The target is a surface-adhesin E family protein from Pseudomonadota: MLRHVAIACVSLLCAGAAWSDEWFTVHGYPNQPEDDLVEVNPTAVDMSGQQVVSLRVSRKNVRTSFQGHRYRSYFGTAVIDCTARRGWYLANRYYRQPMWGGPVTAEESFRPGEAPVAFKDMPGDAARKIVQAACSRKARS

The starting binder is a 115-residue nanobody: QVQLVESGGALVQPGGSLRLSCAASGFTSSILVMRWYRQAPGKEREWVAGMLTASGRTSYEDSVKGRFTISRDDARNTVYLQMNSLKPEDTAVYYCNVESERDYWGQGTQVTVSS

Predicted structure:
Amino acid sequence: MLRHVAIACVSLLCAGAAWSDEWFTVHGYPNQPEDDLVEVNPTAVDMSGQQVVSLRVSRKNVRTSFQGHRYRSYFGTAVIDCTARRGWYLANRYYRQPMWGGPVTAEESFRPGEAPVAFKDMPGDAARKIVQAACSRKARS
Amino acid sequence: QVQLVESGGALVQPGGSLRLSCAASGFTSSILVMRWYRQAPGKEREWVAGMLTASGRTSYEDSVKGRFTISRDDARNTVYLQMNSLKPEDTAVYYCNVESERDYWGQGTQVTVSS
Repeated sequence: MLRHVAIACVSLLCAGAAWSDEWFTVHGYPNQPEDDLVEVNPTAVDMSGQQVVSLRVSRKNVRTSFQGHRYRSYFGTAVIDCTARRGWYLANRYYRQPMWGGPVTAEESFRPGEAPVAFKDMPGDAARKIVQAACSRKARS
Repeated sequence: QVQLVESGGALVQPGGSLRLSCAASGFTSSILVMRWYRQAPGKEREWVAGMLTASGRTSYEDSVKGRFTISRDDARNTVYLQMNSLKPEDTAVYYCNVESERDYWGQGTQVTVSS
């Protein structure tokens, strides 16, 4: 019985179907690699009530990072303040190609509260949807 | 009533200098990022310079690095762009952008570099 033989249940289910590496699309379409795409993975480790999410972003046009690195896509992590309903970048890894292709060409890190999660020249409200996705999971605690 | 009031745009000769100002008022939330953008006729708006207000970290687009300086007067919530060694390629409408609980934009100020 795997219920109180949780060892086998945990190892089998955690290795396969139960992995929570899901990406939720908040802007764009994953099958259109030349267009803007924003996805969030709310797999935060919440030890103190802080929500930390992973983001992956692919931009239609070349963009410039805070420190001047040109990019088409990045992976990021961000802390989400559910009271203020704001996201703050912690770290970004940038790519010259869309859809995270090729090598990482630059990295930037930030302190919480200095670099807001926002998407210039993108219609819609992906930043708000990221906050909603993170904060809805926390509220279900 | 958030207001961003830009000033300082003018006609100058190549090699000249200008200082642009952007006075920010009416904010009830902290100002987090201050930026300058520019748009030349027929071109996309491009980022020029930025400042993270909490840390004071600044950054610049490559073509202006060493010639332009973004700075802030903390007492007045005013951001400046000091532009030196101006070139005809710097001709554009310059926009202030301020991020607080959302993005705010000024209406722009015209800089023309021409002999």

The site combines strand residues of the target (Thr64, Arg86, Trp88, Ser109, Phe110) with loop residues (Phe66, Glu114, Pro116, Lys120). The nanobody, numbered sequentially rather than by an antibody scheme, begins with CDR1 against Trp88 and Pro116, CDR2 against the two phenylalanines and Glu114, and the acidic side chains of CDR3 facing Arg86 and Lys120. None of these binders has been made or assayed, and every structure and outcome is a computed prediction. Each candidate is built from the incumbent, the best design so far, and compared with it.

The first candidate carries p.Thr53Val in CDR2, and predicted binding is stronger. Neither threonine nor valine holds a steady contact with the target, so the interface offers no direct explanation. Exchanging a hydroxyl for a methyl may help the loop settle, but that is conjecture. Val53 is carried forward.

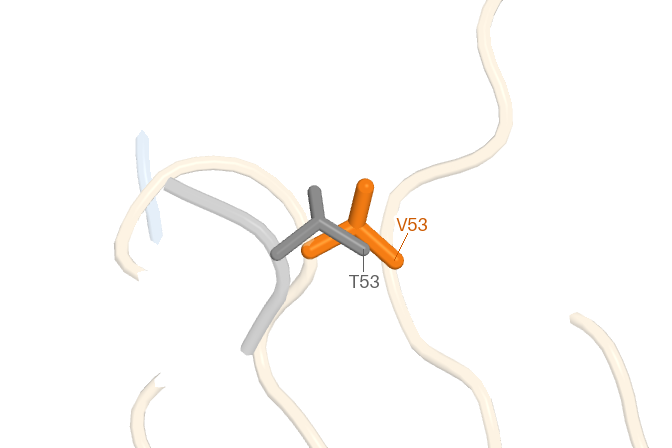
The p.Thr53Val swap has no target residue near enough to draw; in the close-ups, old side chains are gray, new ones orange and target residues blue. Each close-up shows one of several predicted models, with close polar atoms joined by dashes; a bond that most other predictions lack is treated as absent in the text.

With p.Ser55Gly and p.Arg57Val, both in CDR2, predicted binding is far weaker. In the incumbent, both residues hold the target's Glu114, Ser55 by a hydrogen bond and Arg57 by a salt bridge. The arginine also lies against the target's Phe66 and hydrogen-bonds to the backbone of its Ser109. Glycine and valine side chains can supply none of these polar interactions, which may be why no reliable pose emerges.

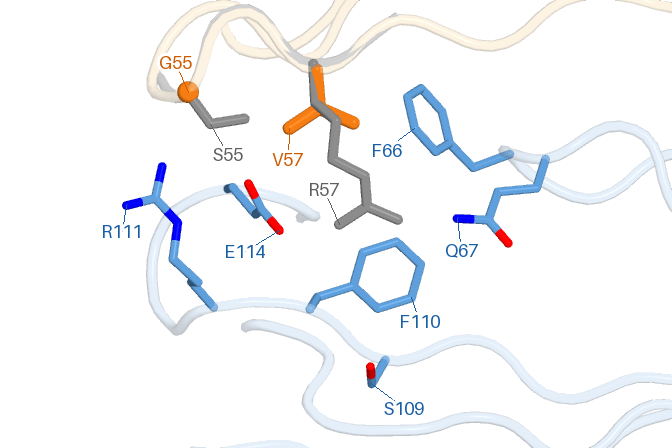
The p.Ser55Gly and p.Arg57Val swaps, overlaid on the incumbent's pose, with target residues including Phe66, Ser109 and Glu114.

Pairing p.Glu99Asp with p.Arg102Gly in CDR3 gives a candidate that is superior by the score. Asp99 keeps the salt bridge that glutamate made to the target's Lys120, and position 102 has no lasting target contact before or after. Elsewhere, the binder's Arg57 and Ser59 stop packing on the target's Phe66, and its Asp103 comes near the like-charged target Asp121, so the contacts hardly explain the gain. Removing an arginine might suit a loop that faces basic residues. Both swaps enter the incumbent.

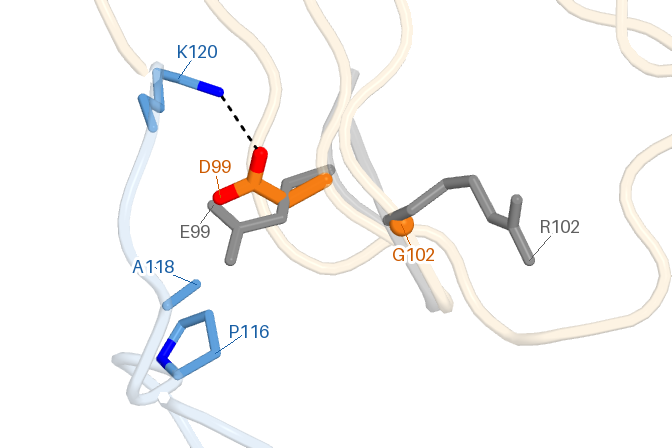
The p.Glu99Asp and p.Arg102Gly swaps, with the target's Pro116, Ala118 and Lys120.

Next come p.Ser55Arg in CDR2 and p.Asp103Trp in CDR3, which together weaken predicted binding sharply. The candidate cannot be placed on the target with confidence. Asp103 had both packed against the target's Lys120 and paired with its charge, and tryptophan offers bulk without that charge. Arginine could in principle pair with the target's Glu114, but it is much larger than the serine that bonded there. Either swap could be responsible.

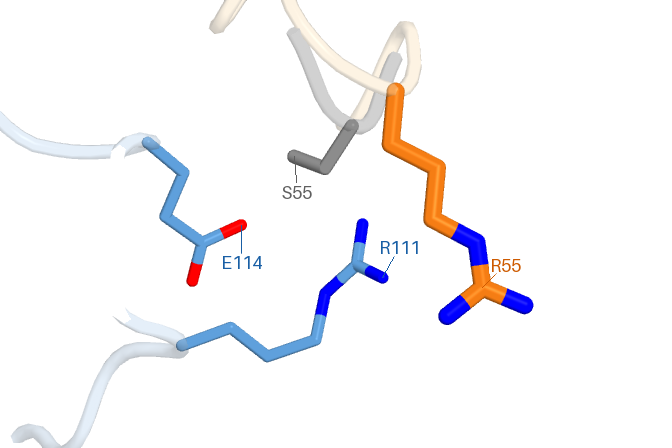
The p.Ser55Arg swap, overlaid on the incumbent's pose, with the target's Arg111 and Glu114.

The combination of p.Ser55Pro in CDR2 and p.Asp99Glu in CDR3 makes predicted binding stronger. Proline gives up the hydrogen bond to the target's Glu114 but still rests against it, while the binder's Leu52 loses its own contact with that glutamate. The restored Glu99 only grazes the target's Pro116 and Ala118, with no bridge to Lys120. Two polar interactions thus prove dispensable here. Proline may help by restricting the CDR2 backbone, though this pair does not isolate its effect. The incumbent now has Val53, Pro55 and Gly102, with position 99 back to its starting residue.

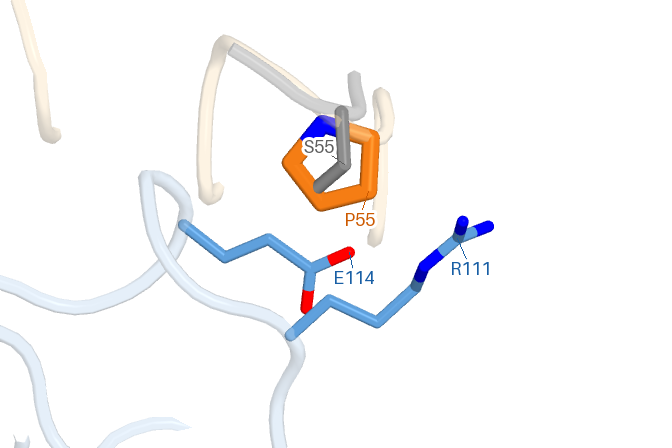
The p.Ser55Pro swap, with the target's Arg111 and Glu114.

A candidate with p.Glu101Ser and p.Asp103Glu in CDR3 is markedly inferior by the score. In the incumbent, Glu101 forms a salt bridge with the target's Arg86, and Asp103 another with its Lys120. Serine removes the first charge, and glutamate moves the second outward by one methylene. Disturbing both ion pairs at once could account for the lack of a dependable pose.

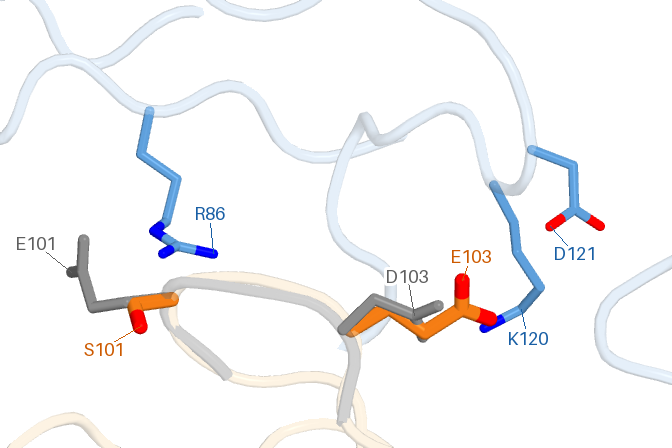
The p.Glu101Ser and p.Asp103Glu swaps, overlaid on the incumbent's pose, with the target's Arg86, Lys120 and Asp121.

On its own, p.Leu52Ile in CDR2 leaves predicted binding much weaker. Leu52 sits against a hydrophobic cluster made by the target's Phe66, Phe110 and Ala115, whereas the isoleucine variant finds no convincing pose. The two side chains are isomers, but isoleucine branches next to the backbone. The cluster therefore seems to demand a particular shape as well as hydrophobicity.

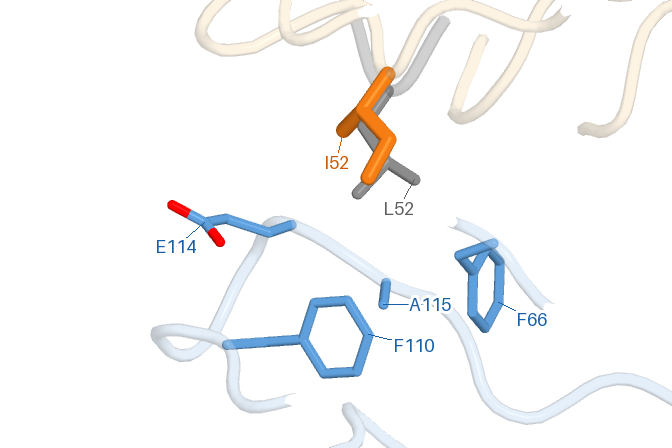
The p.Leu52Ile swap, overlaid on the incumbent's pose, with the target's Phe66, Phe110, Glu114 and Ala115.

When p.Ser100Gln accompanies p.Asp103Glu in CDR3, predicted binding is far weaker. Ser100 only brushes the target's Arg86, so it has little contact to lose, although glutamine might crowd the loop. As in the earlier Glu103 candidate, the pose becomes uncertain. The repetition suggests that the bridge to the target's Lys120 depends on aspartate's shorter reach, but both candidates carry a second swap.

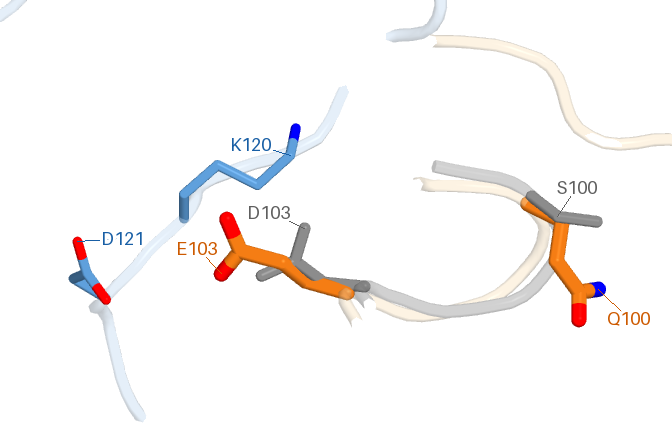
The p.Ser100Gln and p.Asp103Glu swaps, with the target's Lys120 and Asp121.

Combining p.Val33Met in CDR1 with p.Asp103Thr in CDR3 yields a far inferior score. Val33 is a compact partner for the ring of the target's Pro116, and the longer methionine may not fit the same space. Threonine is close to aspartate in size but cannot form a salt bridge with the target's Lys120. With no trustworthy pose to inspect, these explanations cannot be separated.

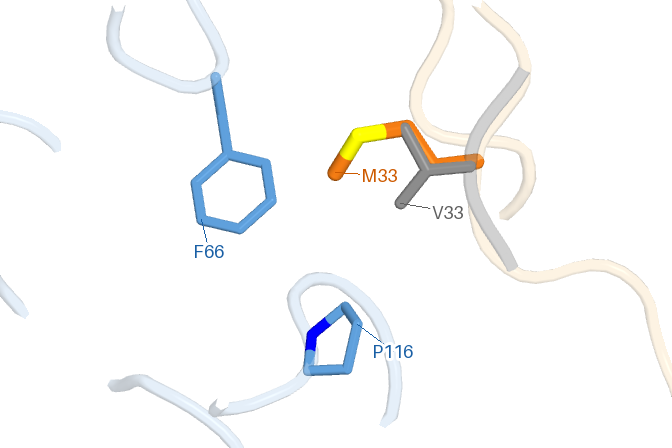
The p.Val33Met swap, overlaid on the incumbent's pose, with the target's Phe66 and Pro116.

The CDR2 swaps p.Leu52Asn and p.Pro55Leu bring a large drop in predicted binding. Asparagine branches at the same carbon as leucine, but would present a polar amide to the target's Phe66 and Phe110. Leucine at 55 replaces the rigid ring beside the target's Glu114 with a larger, flexible group. The binder has no well-defined placement, and the earlier sensitivity of position 52 makes the asparagine a plausible contributor.

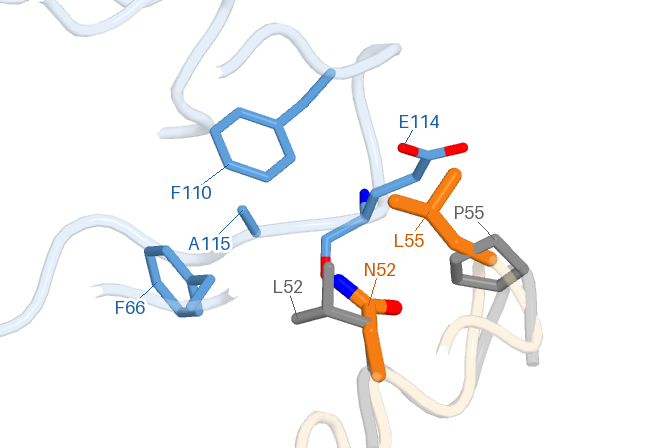
The p.Leu52Asn and p.Pro55Leu swaps, overlaid on the incumbent's pose, with the target's Phe66, Phe110, Glu114 and Ala115.

For p.Glu101Trp, alone in CDR3, predicted binding is much weaker. The salt bridge to the target's Arg86 disappears and the pose shifts, leaving the indole against the target's Thr77. Over in CDR2, Ser59 loses its hydrogen bond to the backbone of the target's Phe66. Glu101 appears to help position the whole binder, although the added bulk could matter alongside the lost charge.

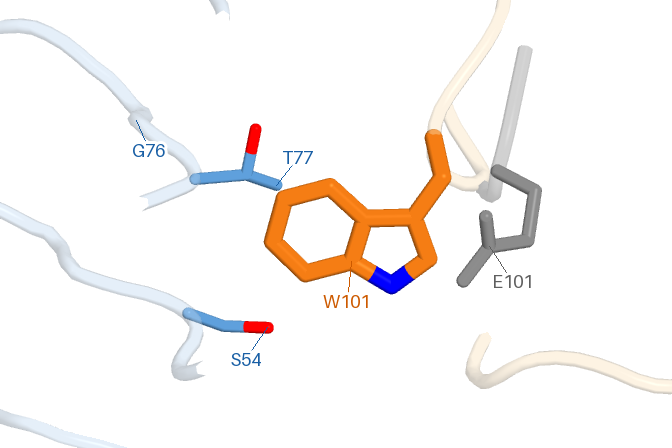
The p.Glu101Trp swap, with the incumbent overlaid on the candidate's pose, beside the target's Ser54, Gly76 and Thr77.

Introducing p.Leu32Phe in CDR1 and p.Ser100Phe in CDR3 produces a candidate that is far inferior by the score. Phe32 meets the target's Trp88 and Pro116, just as leucine did, while Phe100 loses serine's light touch on the target's Arg86. The binder's Val33 gains contact with the target's Phe66, but the hydrogen bond from Ser59 and the salt bridge from Asp103 both go. The larger rings may nudge the binder enough to break these polar contacts.

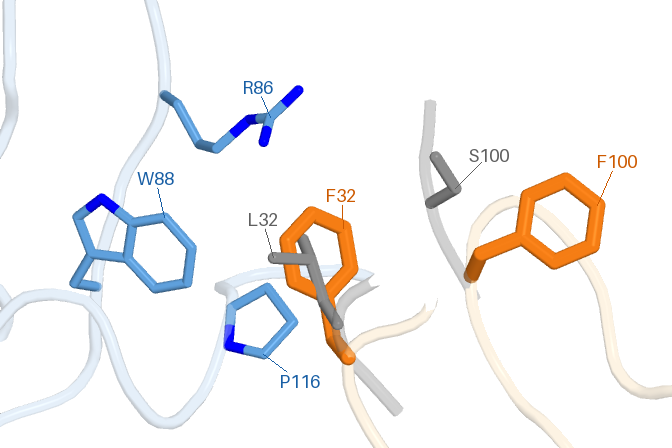
The p.Leu32Phe and p.Ser100Phe swaps, with the target's Arg86, Trp88 and Pro116.

After the single CDR2 swap p.Ser59Asp, predicted binding is far weaker. Ser59 hydrogen-bonds to the backbone of the target's Phe66 and nestles against its Gln67, and the aspartate variant has no secure pose. If the serine donates to a backbone carbonyl, a carboxylate could not take over that role and would be costly to bury there.

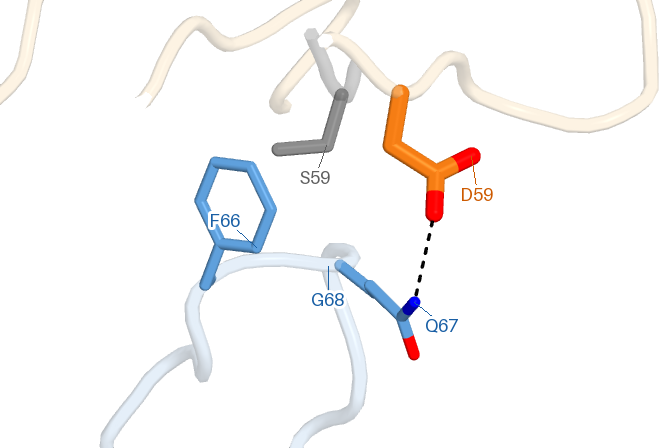
The p.Ser59Asp swap, with the target's Phe66, Gln67 and Gly68.

With p.Pro55Glu and p.Arg57Tyr in CDR2, the score is greatly inferior. The binder adopts a different pose, in which Glu55 contacts the target's Gln132 and Ser136. Tyr57 lies against the target's Phe24, Val26, Lys129 and Ala133 and hydrogen-bonds to Gln132. These new contacts do not make up for leaving the original arrangement. A likely cause is that the swaps remove the positive partner of the target's Glu114 while placing a negative charge beside it.

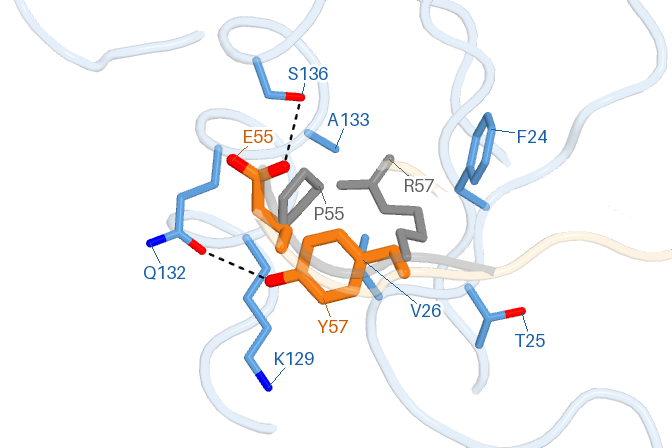
The p.Pro55Glu and p.Arg57Tyr swaps, with the incumbent overlaid on the candidate's pose, among target residues including Phe24, Val26, Gln132 and Ser136.

The lone swap p.Leu32Ile in CDR1 gives weaker predicted binding. Isoleucine retains both of leucine's partners, the target's Trp88 and Pro116, so no missing contact explains the result. Its branching may fit those rings less well, though the penalty is smaller than for the same exchange at position 52.

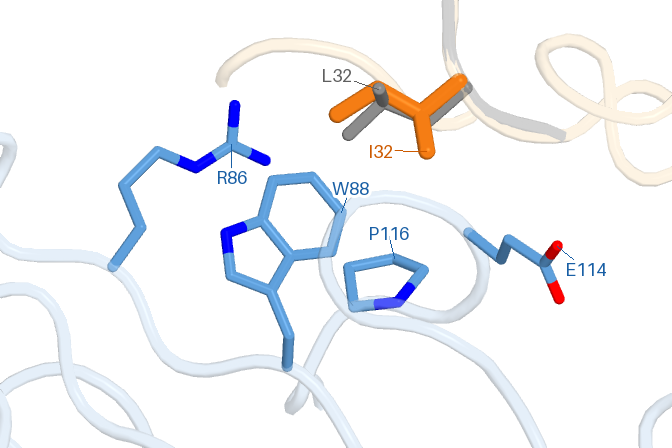
The p.Leu32Ile swap, with the target's Arg86, Trp88, Glu114 and Pro116.

Together, p.Ser59Thr in CDR2 and p.Asn97Ala in CDR3 make predicted binding much weaker. Threonine preserves the hydrogen bond to the target's Phe66 backbone and the contact with its Gln67. Asn97, however, had hydrogen-bonded to the target's Lys120, which alanine scarcely reaches. That lost bond is the more evident explanation, although a cost from threonine's extra methyl cannot be excluded.

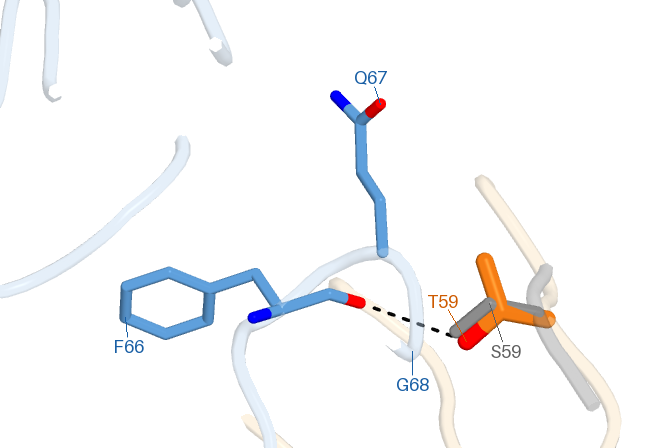
The p.Ser59Thr swap, with the target's Phe66, Gln67 and Gly68.

The best design overall is the fifth candidate, which differs from the start by p.Thr53Val, p.Ser55Pro and p.Arg102Gly. It is far superior to the start by the score, and its interface is modelled with confidence.

Its sequence is: QVQLVESGGALVQPGGSLRLSCAASGFTSSILVMRWYRQAPGKEREWVAGMLVAPGRTSYEDSVKGRFTISRDDARNTVYLQMNSLKPEDTAVYYCNVESEGDYWGQGTQVTVSS

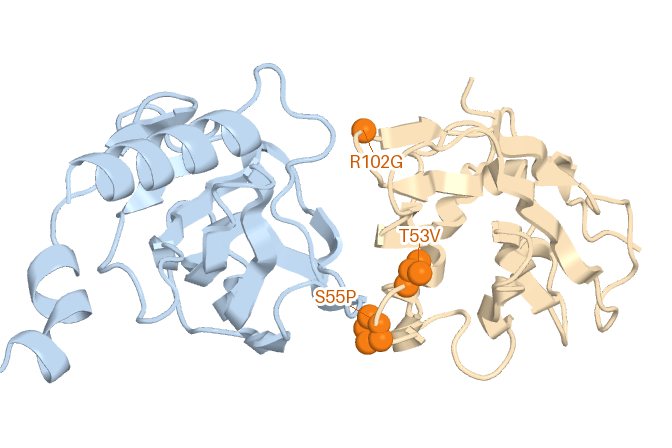
The whole final complex, with the target pale blue, the binder pale orange and the side chains that differ from the start as orange spheres.

For this target, the predictions favor closely fitting aliphatic side chains on the hydrophobic patches. The binder's Leu52 meets the target's Phe66, Phe110 and Ala115, Leu32 meets Trp88 and Pro116, and Val33 also covers Pro116. Framework Trp47 adds packing on the target's Thr64 and Gly68. Around these, the predictions favor complementary polar groups: Arg57 for the target's Glu114 and Ser109 backbone, Glu101 for Arg86, Asp103 and Asn97 for Lys120, and a small hydroxyl at 59 for the Phe66 backbone. The support for Val33, Arg57, Asn97 and Asp103 comes from paired swaps and is less direct. The gains come with valine at 53, proline at 55 and glycine at 102, of which only the proline steadily touches the target and only the valine is tested alone. The modelled results argue against isoleucine in place of either leucine, an acid at 59, bulky aromatics at positions 100, 101 and 103, and giving up the charges that pair with the target's Arg86, Glu114 and Lys120 from positions 101, 57 and 103.